Side-chain changes in a minibinder against a CheW-like domain

The starting design is a 63-residue helical minibinder directed at a CheW-like domain-containing protein from Vitreoscilla filiformis.

Target sequence: MPRILSLPCGPWRLGVAYAWACTVVKASALAKVPCAPPWVLGMANWEGEIVPVVDVACWLGLPSEGAVHRHWLVGGDEGARLALSWAGRPASWVWAATSRDPGLLSALPAALQPLVQAAWRDEAGQGWAVLDGARLFEVLHTELTLFCALPGTVLRS

Starting binder sequence: MKIKILKRFIKEGLISKSSLFFIKFYDKYKNDEEFKKENKDEYKEMSKFIDEIIEEAEKKKKK

Backbone model:
Amino acid sequence: MPRILSLPCGPWRLGVAYAWACTVVKASALAKVPCAPPWVLGMANWEGEIVPVVDVACWLGLPSEGAVHRHWLVGGDEGARLALSWAGRPASWVWAATSRDPGLLSALPAALQPLVQAAWRDEAGQGWAVLDGARLFEVLHTELTLFCALPGTVLRS
Amino acid sequence: MKIKILKRFIKEGLISKSSLFFIKFYDKYKNDEEFKKENKDEYKEMSKFIDEIIEEAEKKKKK
């Protein structure tokens, strides 16, 4: 069973593989990106790399457990890193199931469905999904790149 | 000026290639006075952030 780092996200616990996760760090100052999507909180300097900080629940249009984002989960390899931000309970590691429950998969936000490596419901009824961190980066990076390509006048209107 | 330095440092391995998105965004709008006026605080923070990254990379190069 793979070991994952998990965080709250709406009615789900979302996880990424331990091997993809580099560290969990305390949230710090951000450089805001003008006219970026609201789920981009900003850019951070993480050990000499400029890394986007993404509000996962906001990206998915899901409720948050609280207002305060205290930590970031930094993941990925050099050249493909991102930071996941959330509000509420701390991130924690767990052992993931390997099953992909079809009913739960169809209930996940459409944006997540192609990223899911495993999905299950625990004994308490809590839904879990493990995401492919590399694909998550590619999706988010593509969305940011397309957003950056827009003309400046369109962004102002 | 800043953007050329950043791109050179990326080629030299002093700054990660993952920074290219941020650099492209800054470079796209650095000469758009209406955009900068509307986003003045953000652009000021971006400029300071870029200065910090250049400074860090220059320290690595001296070694």
């Amino acid at each position: 069973m793979p070991r994952i780092l998990s965080l709250p996200c709406g009615p789900w616990r979302l996880g990424v593989a331990y091997a993809w996760a580099c560290t969990v760090v305390k949230a710090s100052a951000l450089a805001k990106v003008p006219c970026a999507p609201p789920w981009v909180l900003g850019m951070a300097n993480w050990e000499g790399e400029i890394v986007p900080v993404v509000d996962v629940a906001c990206w998915l249009g899901l409720p948050s457990e609280g207002a305060v984002h205290r930590h970031w989960l930094v993941g990925g390899d050099e050249g493909a890193r991102l930071a996941l931000s959330w509000a509420g309970r701390p991130a924690s590691w767990v052992w993931a199931a390997t099953s992909r429950d079809p009913g739960l998969l169809s209930a996940l936000p459409a944006a997540l469905q192609p990223l899911v490596q495993a999905a299950w419901r625990d004994e308490a009824g809590q839904g879990w999904a493990v995401l492919d961190g590399a694909r998550l980066f590619e999706v988010l990076h593509t969305e940011l790149t397309l957003f950056c390509a827009l003309p400046g006048t369109v962004l102002r209107s | 000026m800043k953007i050329k330095i950043l791109k050179r440092f990326i080629k030299e391995g002093l700054i990660s290639k993952s920074s290219l998105f941020f650099i492209k965004f800054y470079d796209k709008y650095k000469n758009d006075e209406e955009f900068k006026k509307e986003n003045k605080d953000e652009y000021k923070e971006m400029s300071k952030f870029i200065d910090e990254i250049i400074e860090e990379a220059e320290k690595k190069k001296k070694k």

All structures and effects on binding described here are computed estimates, and none has been tested by experiment.

The binder's second helix lies across a largely nonpolar surface. Its F21 rests on target M43, L144 and C148, its F22 on target A31, V33, M43 and I50, and its F25 on target V33, P34 and C148. Binder S19, K28 and Y29 hydrogen-bond to the target backbone. From the fourth helix, binder F49 and I53 cover the target strands around N45 and I50. At one edge, binder D32 and E34 form salt bridges with target R156, beside binder F35. Mutations always refer to the binder, and the starting design is the initial running best.

1. As a result of S16->K + Y43->V, predicted affinity holds. Lysine in the binder's loop lies against target E49 as serine did, without forming a salt bridge. Valine, like tyrosine, only grazes target P34, so a large ring seems unnecessary there. The running best is unchanged.

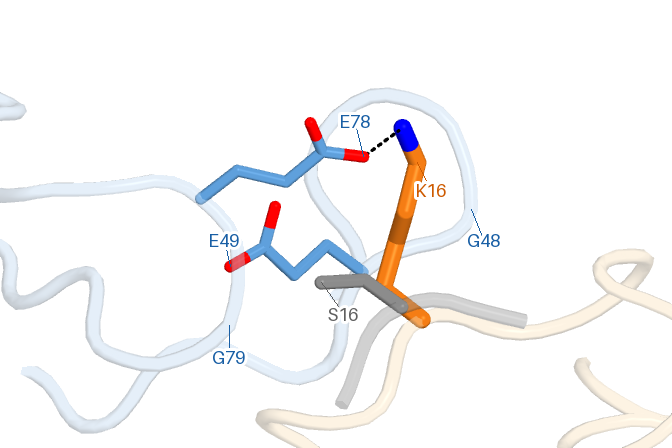
S16->K near target E49 and E78, with the old side chain in gray, the new one in orange and target residues in blue. In every panel, a dashed line is a polar contact in that particular model; the text follows the consensus of the predictions, so the two can differ.

2. S18->Q + N39->L, compared with the running best, is predicted to reduce affinity for the target. Binder S18 originally skims target I50, G79 and A80, while N39 leans on target P34. The mutant cannot be placed reliably. Glutamine may crowd a space suited to serine, but either mutation could be responsible, and both are dropped.

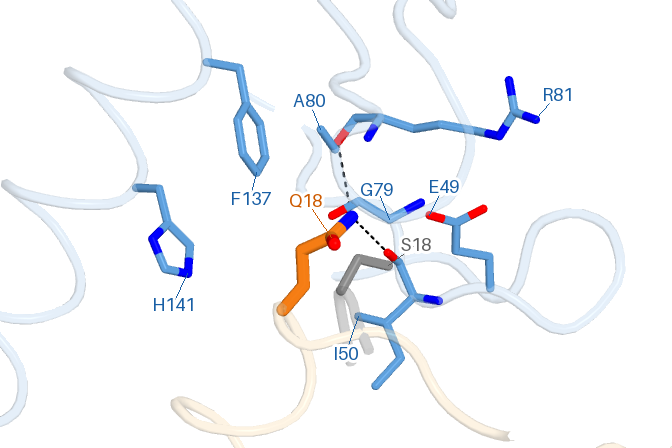
S18->Q beside target I50, G79 and A80.

3. Predicted binding after F21->I + F25->L + D32->Y is on par with that of the running best. Isoleucine keeps target L144 and exchanges M43 and C148 for H141 and T145, while leucine keeps target V33 and C148. Tyrosine gives up the salt bridge to target R156 and rests on G152. Aliphatic groups apparently can replace both rings, but the set is not retained.

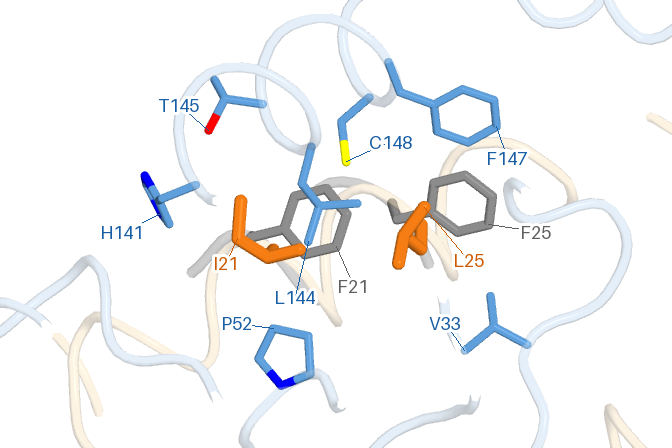
F21->I + F25->L among target V33, H141, L144, T145 and C148.

4. Per the model, F21->Y + Y29->W + I53->E probably impairs recognition of the target. No dependable complex emerges, and the set is discarded. It adds a hydroxyl to the ring facing target M43 and L144, enlarges the residue bonded to the backbone of target L150, and brings a charge toward target I50. Each could be costly, since buried polar groups need partners and larger rings need room.

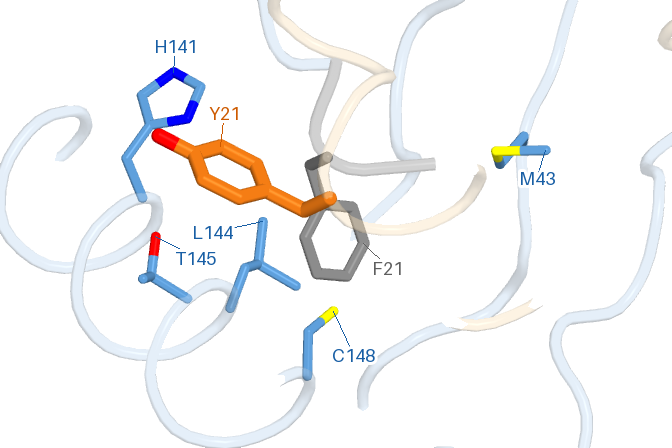
F21->Y facing target M43, L144 and C148.

5. For M46->A + I53->L, the predicted verdict is weaker binding. The original residues contact target P34 and the target N45/I50 pair, respectively, and the mutant's position is uncertain. Alanine removes most of a nonpolar side chain, and leucine moves a branch point, so lost packing is a plausible cause. Neither is kept.

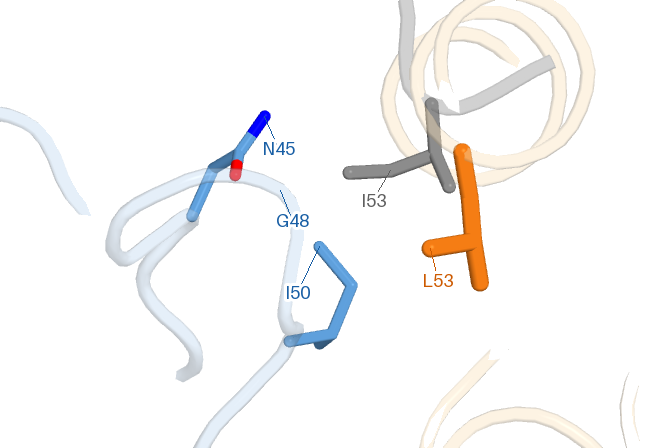
I53->L near target N45, G48 and I50.

6. With E34->K + E45->K, the modeled association with the target seems to hold. Binder position 34 loses its salt bridge to target R156, position 45 loses a glancing contact with target A31, and neither lysine finds a steady partner. That salt bridge therefore appears dispensable, at least with binder D32 present. The running best stands.

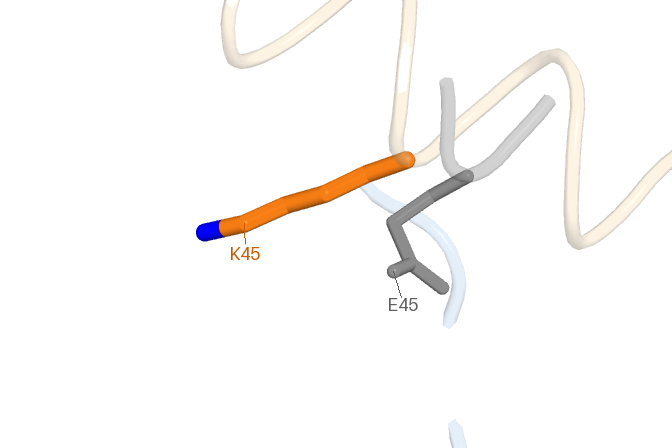
E45->K, with no target residue close enough to be drawn.

7. As a result of F22->L + F25->V + K28->Y, predicted affinity decreases. The model finds no convincing placement, and the mutations are set aside. Two rings over target V33 become smaller, and the lysine bonded to the backbone of target C148, A149 and L150 disappears. Tyrosine cannot reproduce an ammonium group's hold on several carbonyls, although this combination does not isolate that loss.

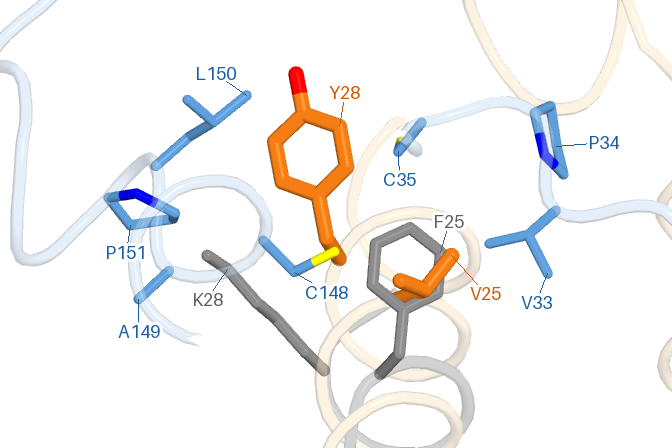
F25->V + K28->Y near target V33, P34 and C148 through L150.

8. F21->Q + E42->V, compared with the running best, is expected to reduce affinity. The binding geometry is unresolved. An amide replaces the ring on target M43, L144 and C148, and valine replaces the glutamate lying along target K32 and P34. Given the tolerance of isoleucine in trial 3, polarity at binder position 21 is a reasonable suspect. The pair is dropped.

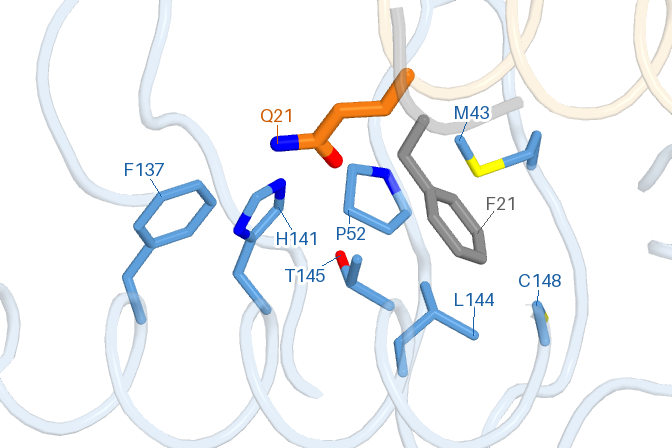
F21->Q near target M43, L144 and C148.

9. Modeled binding after S16->K + F35->L matches that of the running best. This time lysine forms a salt bridge with target E78 while still touching E49. Leucine keeps only target R156 from the ring's former partners, releasing P34, C35 and L155. The gain and loss may cancel, or both may matter little. Neither is carried forward.

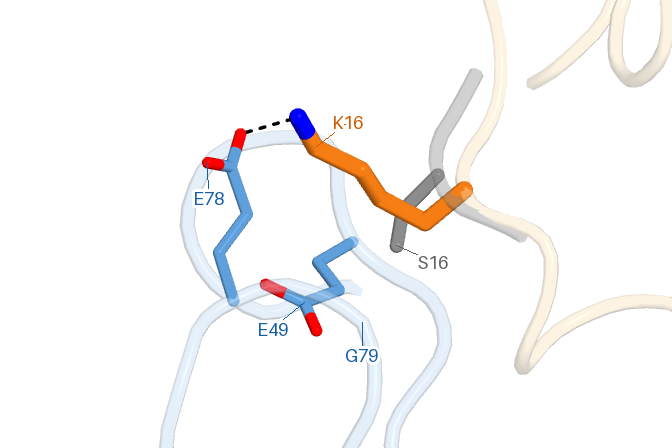
S16->K beside target E49, E78 and G79.

10. Per the model, F21->Q + K28->Q + F49->W probably impairs recognition. No trustworthy pose remains, and the set is rejected. Position 21 again turns polar, and position 28 loses the charge it directed at the target backbone. Tryptophan may also be too large for the site phenylalanine fills among target A31, M43, A44, N45 and I50. These costs cannot be separated.

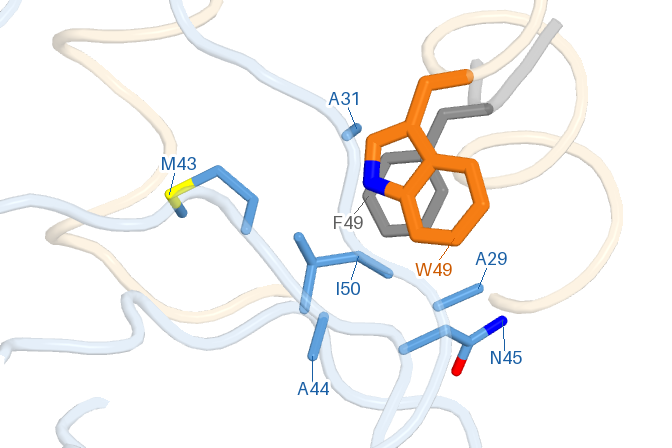
F49->W over target A31, M43, N45 and I50.

11. For K24->R + F35->M, the predicted verdict is steady binding. Arginine just reaches target T145 and C148, where lysine had no lasting contact. Methionine preserves packing on target C35, L155 and R156 but releases P34. Together with trial 9, this suggests that binder position 35 accepts various nonpolar shapes. The running best stays.

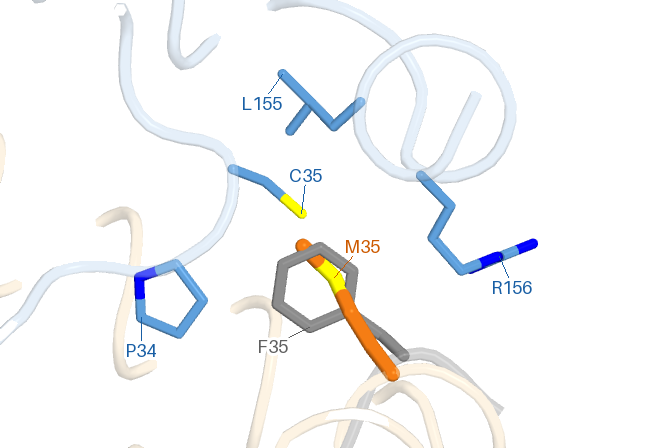
F35->M beside target P34, C35, L155 and R156.

12. With I5->L + S19->K + F22->L, the modeled association seems to deteriorate. The complex is too uncertain to show new contacts, and nothing is retained. Binder I5 has no steady target partner, whereas S19 bonds to the backbone of target I50 and F22 covers target V33 and M43. A positive charge at position 19 may be unsuitable, but the smaller residue at 22 confounds that reading.

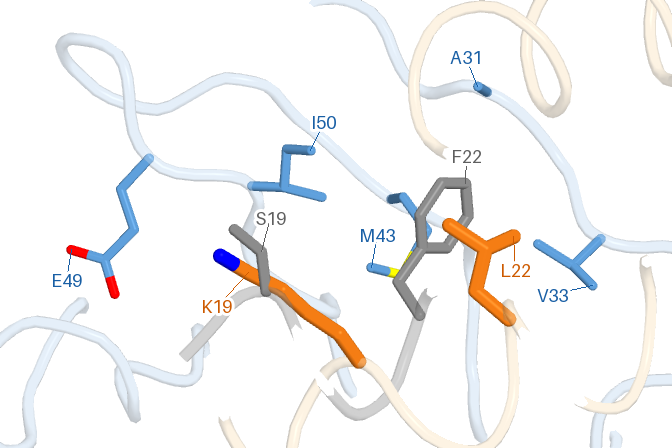
F22->L + S19->K near target V33, M43, E49 and I50.

13. As a result of F21->Y + E42->L, predicted affinity decreases. Again no reliable arrangement is found, and the pair is discarded. Every polar substitution at binder position 21 has accompanied a decline, consistent with a need for nonpolar contact at target L144. However, both replacements of binder E42, beside target K32 and P34, have done so too.

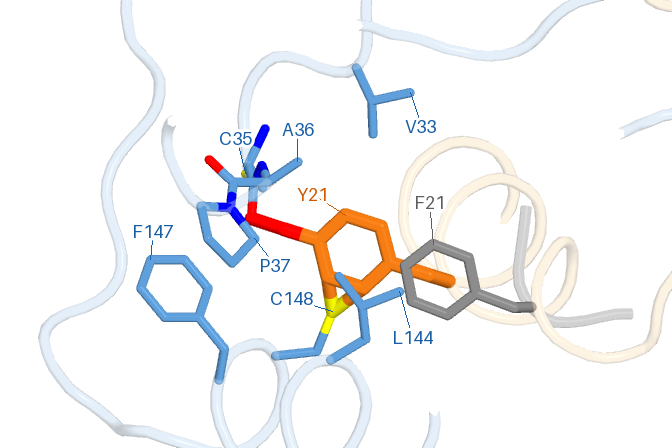
F21->Y near target P37, L144 and C148.

14. I5->L + F25->V, compared with the running best, is predicted to enhance affinity greatly. Leucine makes no steady target contact, and valine keeps target V33 while releasing P34 and C148. Elsewhere, binder S16 gains a hydrogen bond to target E49, and binder K17 gains packing on target F137 and a salt bridge with E138. The smaller side chain may let the helix settle differently, though I5->L could act through the binder's fold. Each mutation appeared earlier in an unfavorable set, so context evidently matters. This design becomes the running best.

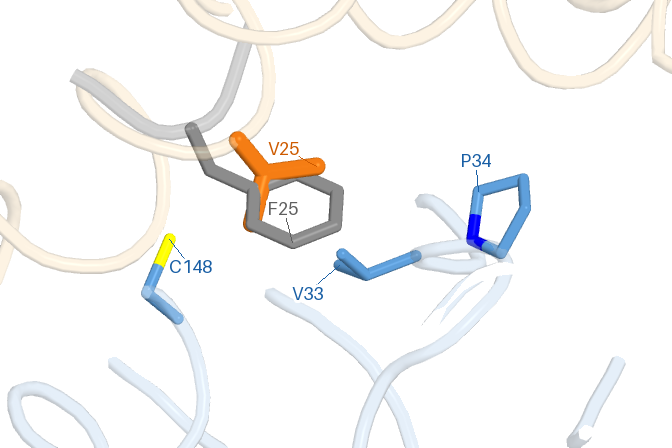
F25->V near target V33, P34 and C148.

15. Predicted binding after K17->R + N39->Y is better than that of the running best. Arginine preserves lysine's packing on target F137 and H141, its salt bridge with E138 and its backbone bond to G79. Tyrosine, like asparagine, rests on target P34, and aromatic rings often pair well with proline. Binder K60 gains a salt bridge with target E78, while binder S16 and S18 lose contacts with target G79. These shifts do not clearly explain the gain. Both mutations are carried forward.

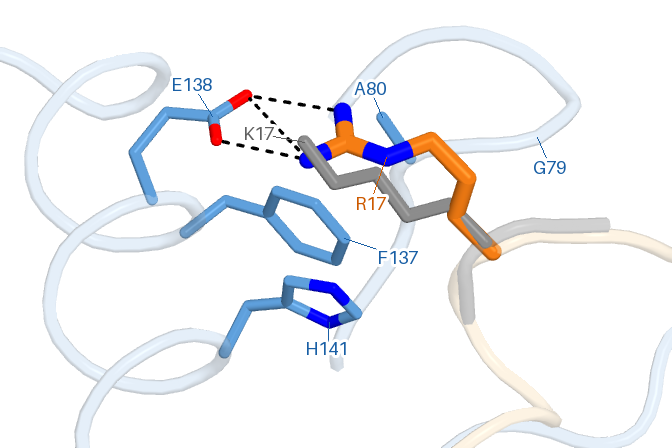
K17->R beside target G79, F137, E138 and H141.

16. Per the model, S19->E + F22->L + V25->Q probably enhances recognition. Glutamate keeps the hydrogen bond to the backbone of target I50 and adds packing on that residue. Leucine retains target M43 but releases V33, while glutamine touches both V33 and C148. Binder F21 also gains target P37. Because F22->L accompanied declines in trials 7 and 12, its suitability probably depends on its neighbors. All three mutations are kept, without individual credit.

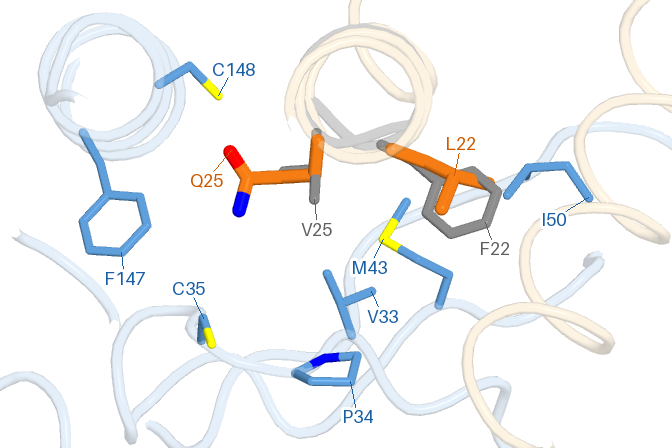
V25->Q + F22->L among target V33, M43, I50 and C148.

The design from trial 16 is the overall best and is predicted to bind far better than the start, with a confidently modeled interface. It carries I5->L + K17->R + S19->E + F22->L + F25->Q + N39->Y.

Final binder sequence: MKIKLLKRFIKEGLISRSELFLIKQYDKYKNDEEFKKEYKDEYKEMSKFIDEIIEEAEKKKKK

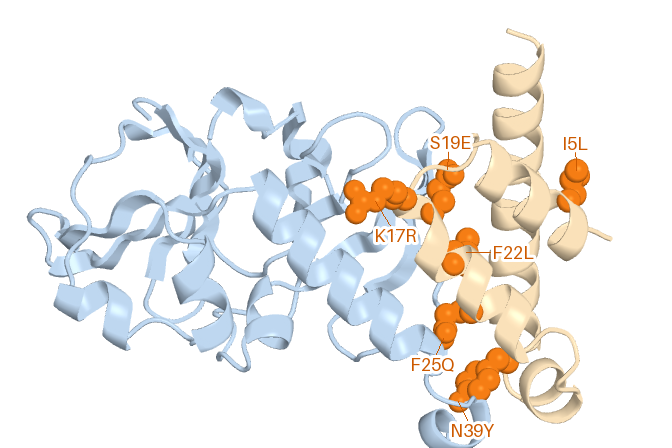
The final complex, with the target in pale blue, the binder in pale orange and side chains that differ from the start as orange spheres.

The predictions favor a nonpolar core on this target. Binder position 21 suits phenylalanine or isoleucine against target L144, while binder F49 and I53 cover the strands around target I50, and M46 meets target V33. Binder positions 22 and 25 need not be aromatic, and the best model places leucine on target M43 and glutamine on target V33 and C148.

Around that core, the favored binder has a positive residue at 17 for target E138, a lysine at 28 for the backbone of target C148 and L150, serines at 16 and 18 for target E49, glutamate at 19 against target I50, and tyrosine at 39 on target P34. Binder positions 32, 34 and 35, near target R156, appear more permissive.

The predictions argue against polar residues at binder position 21 and against replacing K28 or I53. More tentatively, they disfavor glutamine at 18, lysine at 19, tryptophan at 29 or 49, alanine at 46, and aliphatic residues at 39 or 42. All these cautions come from combined mutations, so none establishes the effect of a single substitution.